# Nanobody design against the bacterial toxin HicA

Target, HicA: MSQPIFQQLQHGQELSFNEVQRLIGQLGFRQVSLSRLHFIYAHDKVRELLSLQNADGKVKSWQLRQILYLVQKYQLEEV

Starting nanobody, numbered sequentially rather than by an antibody scheme: QVQLVESGGGLVQPGRSLRLSCAASGYTIEFAEVAWYRQAPGKQRELVASIDGDGDTNYADSVKGRFTISRDNGKNTVYLQMNSLKPEDTAVYYCNVNGGLYWGQGTQVTVSS

The predicted pose of the binder on its target:
Amino acid sequence: MSQPIFQQLQHGQELSFNEVQRLIGQLGFRQVSLSRLHFIYAHDKVRELLSLQNADGKVKSWQLRQILYLVQKYQLEEV
Amino acid sequence: QVQLVESGGGLVQPGRSLRLSCAASGYTIEFAEVAWYRQAPGKQRELVASIDGDGDTNYADSVKGRFTISRDNGKNTVYLQMNSLKPEDTAVYYCNVNGGLYWGQGTQVTVSS
């Protein structure tokens, strides 16, 4: 069953970088590092580290696809 | 556990070809920018080629027309086809994911008579 946050992320091309950051934070991702242009997030249920780049105020398309993949793979919910 | 394992390096004569592989486990490279870097003795590590999650590629000027980066999502593997090898291509070649989030151990390429 789709969550409201998952539905918003499915249209993530229309969201700003900051809005995507807020949404993944609501799913339990926490920023663990910032290195130049790369924002690195970890999640207690997720083995993979998530790397996002701020591309002129937007998230890269494949990074959005990764977020959606991880939400489904790990059945992530709003915390 | 995330691992990147490079293979395909070796000793070859100038003008020959090699294909390097970067096999990933624990991370889906379909959703990643994957890059090959190389480091020759006494030099800084340099970008050779990259492929992003949309399939867009970038190449260093020194390898354009000779090297081709590609990805096989089904095998979760990225390749570097290296044609017309020159002695100056001699280096340890490393793959990485997403700007250095994960690195492989490297594979040696030696181009010599």

All structures and binding outcomes here come from computation, and none from measurement.

## CDR1 and CDR3 near target R47 and W62

Step 1 edits the starting design, the first parent: G to N at position 26 and N to H at position 98. The mutant looks like a large step backward in predicted binding. N26 gains a hydrogen bond to target R47, and H98 packs on target W62 as well as S51. These added contacts do not explain the drop.

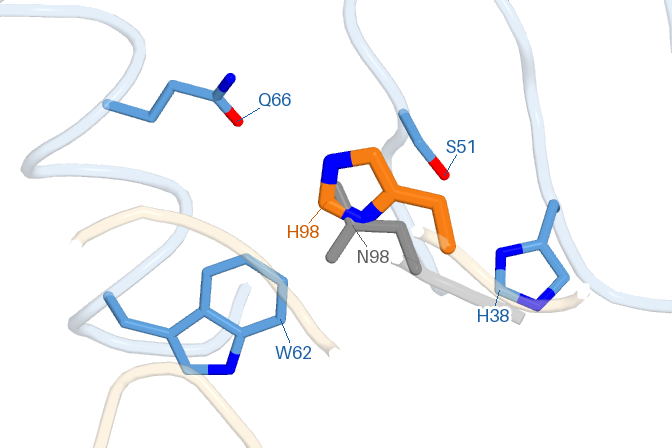
N to H at position 98 beside target H38, S51 and W62, with the old side chain gray, the new one orange and target residues blue. These views use one predicted model apiece and draw its polar contacts as dashes; a bond that most other predictions lack is treated as absent in the text.

Step 2, E to Y at position 33 and Y to W at position 102, is a large predicted regression. Y33 settles against target H38 and W62. W102, however, only grazes target L49, where tyrosine both packed and hydrogen-bonded to the backbone. Losing that anchor may outweigh the new packing.

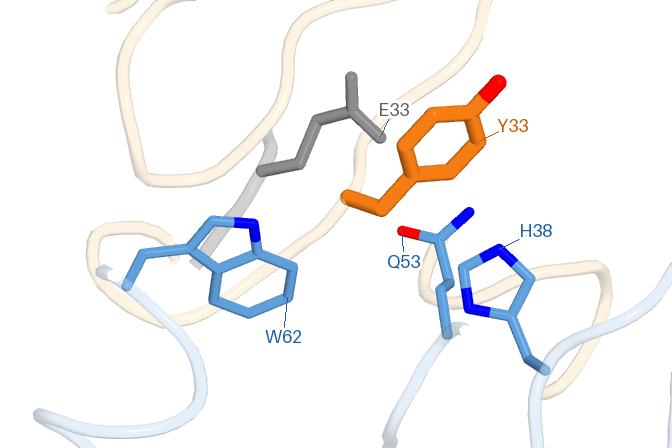
E to Y at position 33, with target H38, Q53 and W62.

## CDR2 and its neighbors at the target helix

Step 3 makes D to S at position 52 and D to E at position 54, and the predicted advantage goes to the parent. Both residues still lie against target W62, and E54 keeps the hydrogen bond to target S61, but the salt bridge to target R65 disappears. The longer glutamate probably places the same charge less well.

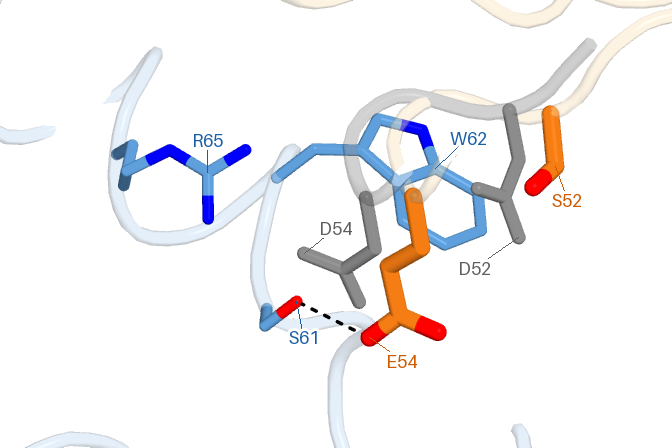
D to E at position 54 and D to S at position 52, with target S61, W62 and R65.

In step 4, F to M at position 31 with N to G at position 98 looks far worse in the model. M31 covers the same target residues, R65, Q66 and Y69, while G98 trades packing on target S51 for a backbone hydrogen bond. Both replacements are more flexible, which may be costly.

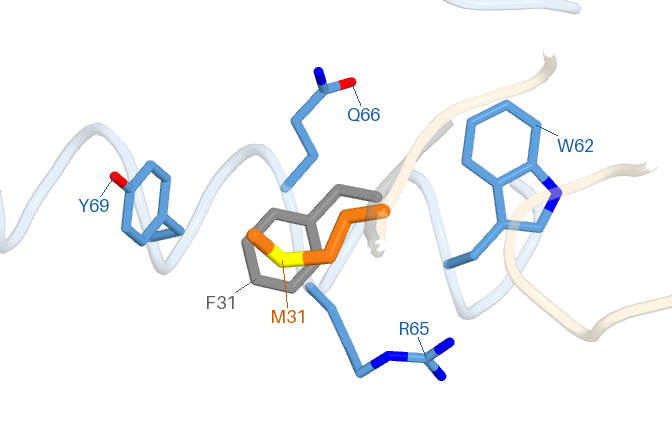
F to M at position 31, with target W62, R65, Q66 and Y69.

Step 5, D to E at position 52 and G to Y at position 99, falls far below the parent in predicted binding. Y99 reaches target R36, H38 and I40, but the pose shifts. E52 leaves target W62, binder F31 and G53 lose target R65, and binder Y27 loses its hydrogen bond to target Q66. The new ring may pull the binder away from the helix.

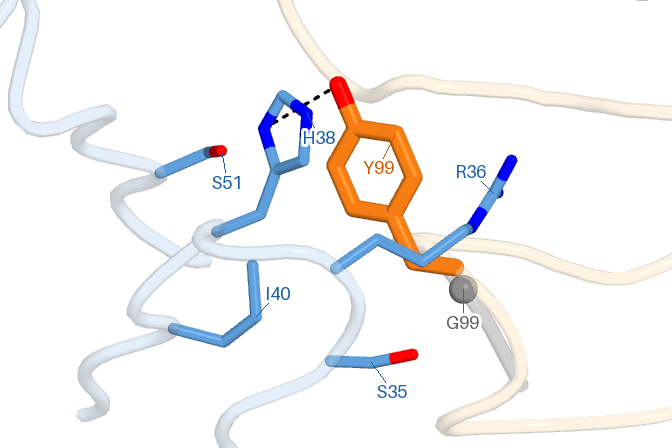
G to Y at position 99, with the old binder laid onto the new pose near target R36, H38 and I40.

Step 6 makes D to N at positions 52 and 54 and Y to P at position 102, and the prediction strongly favors the parent. The asparagines stay on target W62, with N54 hydrogen-bonding to target R65 in place of the salt bridge. The pose shifts, and both P102 and binder L101 lose target L49, again suggesting that Y102 anchors CDR3.

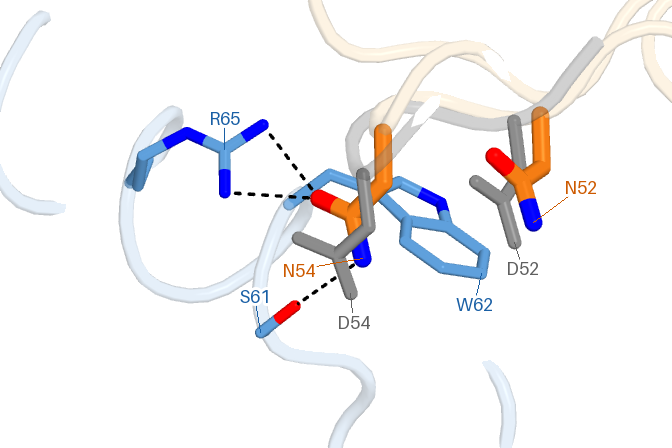
D to N at positions 54 and 52, with target S61, W62 and R65.

Step 7 combines I to V at position 29, A to Q at position 32 and E to L at position 33, and looks like a major predicted setback. No reliable pose emerges. The original residues have little or no target contact, so they may matter for the shape of CDR1.

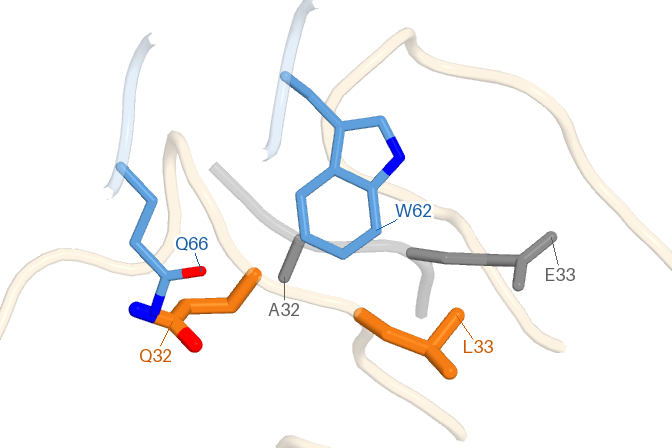
A to Q at position 32 and E to L at position 33, with target W62 and Q66.

## CDR1 and CDR3 along the target's loop and strands

Step 8, Y to G at position 27, F to L at position 31 and G to R at position 99, is a steep predicted regression. The model cannot place this binder with confidence. The edits remove rings that rest on target E48 and the helix, a plausible cause, though the arginine could contribute.

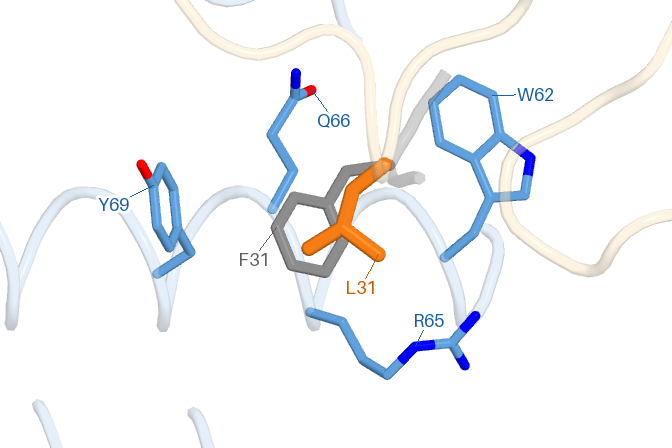
F to L at position 31, with target W62, R65, Q66 and Y69.

Step 9 makes G to S at position 26, N to D at position 98 and L to V at position 101. The predicted advantage goes to the variant, which becomes the parent. S26 merely brushes target R47 and E48, and V101 keeps the packing on target I40 and L49. D98 adds a backbone hydrogen bond to target S51, and binder T28 now packs on target Y69. These additions may help, but no edit is isolated.

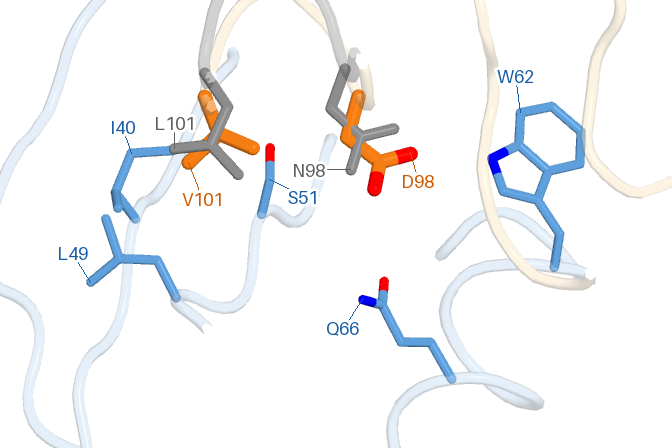
L to V at position 101 and N to D at position 98, with target I40, L49 and S51.

In step 10, S to G at position 26 with A to Y at position 32 looks like a long step back in predicted binding. G26 remains marginal. Y32 packs on target E48 and Q66, while hydrogen bonds from binder Y27 to target Q66 and binder D98 to target S51 vanish. The ring may crowd a space suited to alanine.

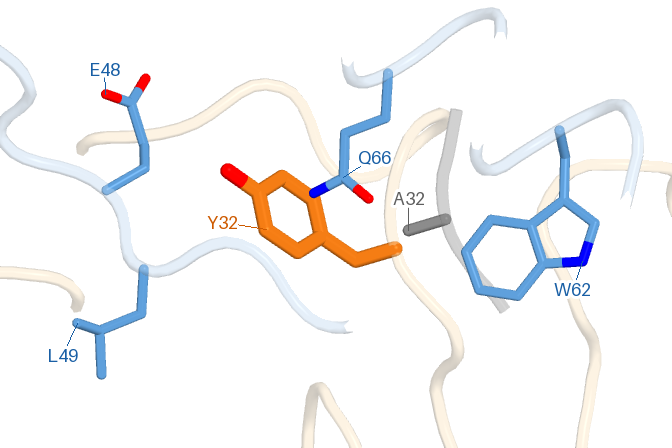
A to Y at position 32, with target E48, L49, W62 and Q66.

Step 11, S to A at position 26 and Y to R at position 27, is predicted to bind much worse. A26 has no stable contact, and R27 gives up the tyrosine's packing on target E48 and hydrogen bond to Q66. Binder T28 and G53 also let go of the helix. New hydrogen bonds to target S35, H38 and Q53 apparently do not compensate.

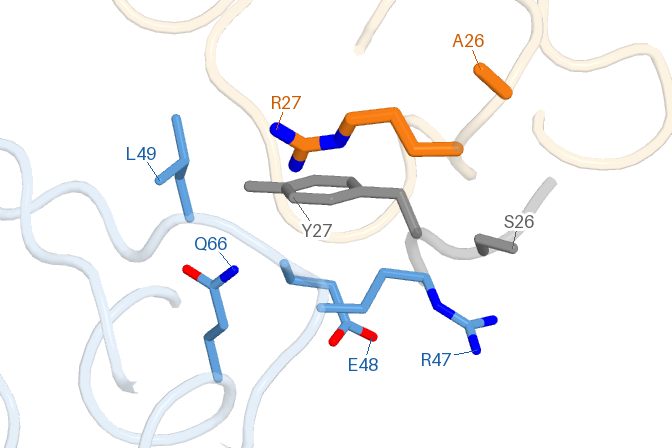
Y to R at position 27 and S to A at position 26, with target R47, E48 and Q66.

Step 12 makes S to H at position 26 and V to L at position 101. The prediction favors the variant, and it becomes the parent. H26 both packs on and hydrogen-bonds to target R47, while L101 covers target I40 and L49 as valine did. The histidine is the likelier source of the gain, which comes despite binder Y27 and D98 losing their hydrogen bonds to target Q66 and S51.

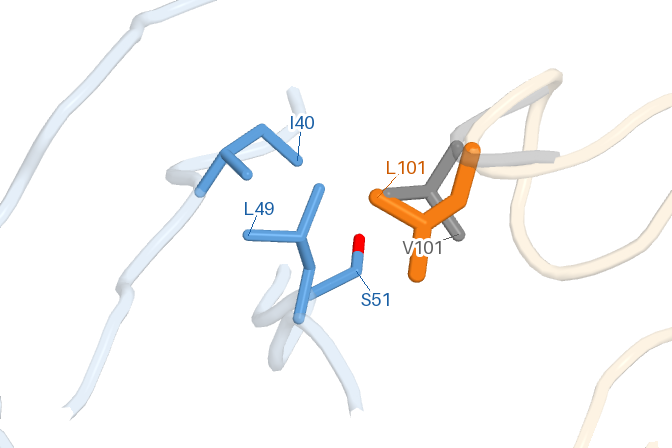
V to L at position 101, with target I40, L49 and S51.

## The binder loops around target R47, W62 and R65

Step 13 combines H to F at position 26, D to N at position 54 and D to E at position 98. It looks like a wash in predicted binding, so the parent stays. F26 packs on target R47 without the hydrogen bond, and N54 swaps the salt bridge to target R65 for a hydrogen bond. E98 reaches further, hydrogen-bonding to target W62 and Q63, so gains and losses may cancel.

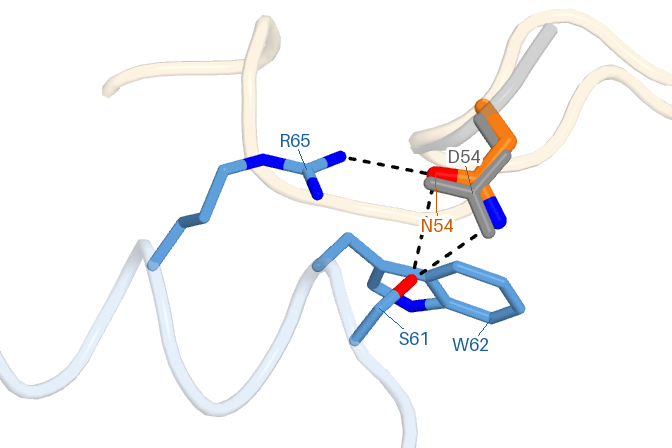
D to N at position 54, with target S61, W62 and R65.

Step 14, H to D at position 26, D to L at position 52 and G to Y at position 53, is a large predicted regression with no dependable pose. Aspartate could in principle pair with target R47. But the backbone of binder G53 hydrogen-bonds to target R65 in the parent, and a ring may not fit so close.

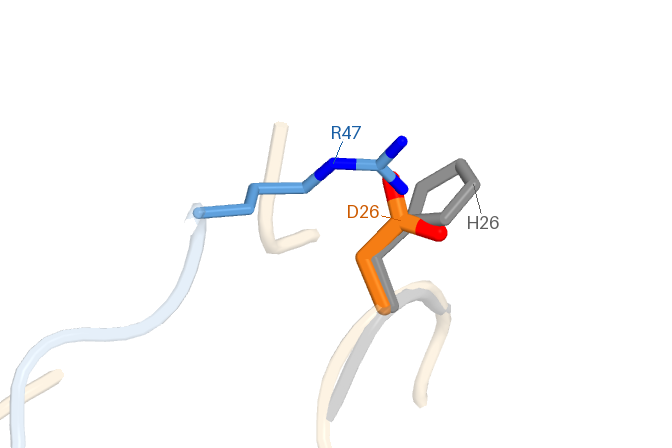
H to D at position 26 near target R47, with the variant laid onto the earlier design's pose.

Step 15 makes H to Y at position 26, D to E at position 54 and L to I at position 101, and the parent holds the predicted advantage. I101 keeps the hydrophobic contacts and adds target S51. Y26 packs on target R47 without hydrogen-bonding, and E54 again misses the salt bridge to target R65. These polar losses probably account for the decline.

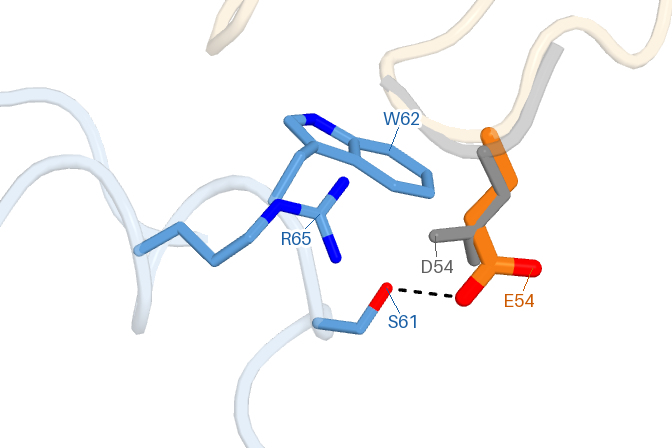
D to E at position 54, with target S61, W62 and R65.

In step 16, E to I at position 33 with D to I at position 98 looks far weaker in the prediction and yields no trustworthy pose. In the parent, E33 packs on target W62 and D98 lightly touches target H38, S51 and W62. Branched hydrophobic side chains may suit this partly polar surface poorly.

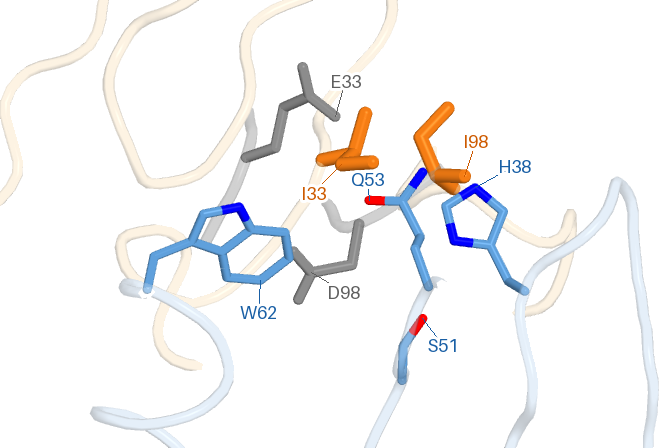
E to I at position 33 and D to I at position 98, with target H38, S51, Q53 and W62.

Step 17, A to Y at position 32, G to N at position 53 and N to D at position 58, is a sharp predicted regression, again without a settled pose. Binder N58 has no lasting target contact, so enlarging A32 and G53, near target W62 and R65, is the more likely cause.

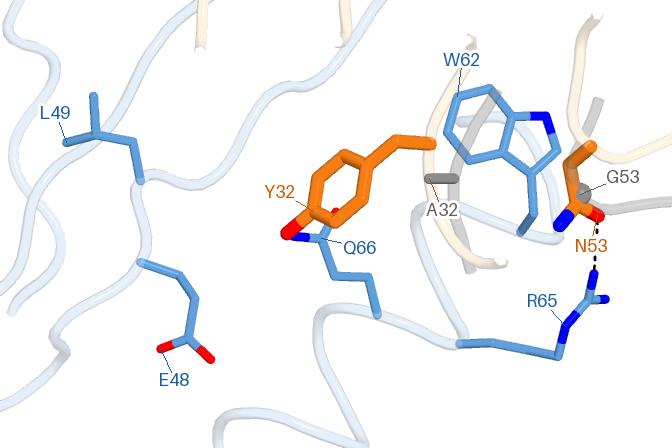
A to Y at position 32 and G to N at position 53, with target E48, W62, R65 and Q66.

## The whole interface

The best design is the step 12 variant, which has a confidently modelled interface and better predicted binding than the start. Its net edits are G to H at position 26 and N to D at position 98.

Final nanobody: QVQLVESGGGLVQPGRSLRLSCAASHYTIEFAEVAWYRQAPGKQRELVASIDGDGDTNYADSVKGRFTISRDNGKNTVYLQMNSLKPEDTAVYYCNVDGGLYWGQGTQVTVSS

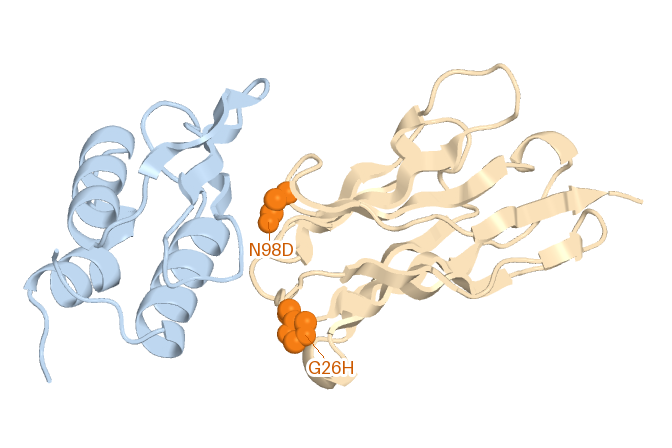
The final complex, target pale blue and binder pale orange, with side chains that differ from the start as orange spheres.

Every step combines edits, so preferences at single positions are inferences. Against the target helix, the predictions favor binder F31 across R65, Q66 and Y69, with T28 on Y69, and E33 and D52 on W62. Binder position 54 suits a short polar side chain that reaches target S61 and R65. Aspartate does this, asparagine may be tolerated, and glutamate loses R65.

Along the target's loop and strands, the predictions favor binder H26 on R47, Y27 on E48, Y102 on L49, and an aliphatic residue such as L101 on I40 and L49. Binder position 98 appears to suit an acidic side chain.

The predictions disfavor enlarging binder A32, G53 or G99, replacing Y27, F31 or Y102, and putting hydrophobic residues at position 33. Extra contacts are not enough, since several variants gain them and still lose predicted binding.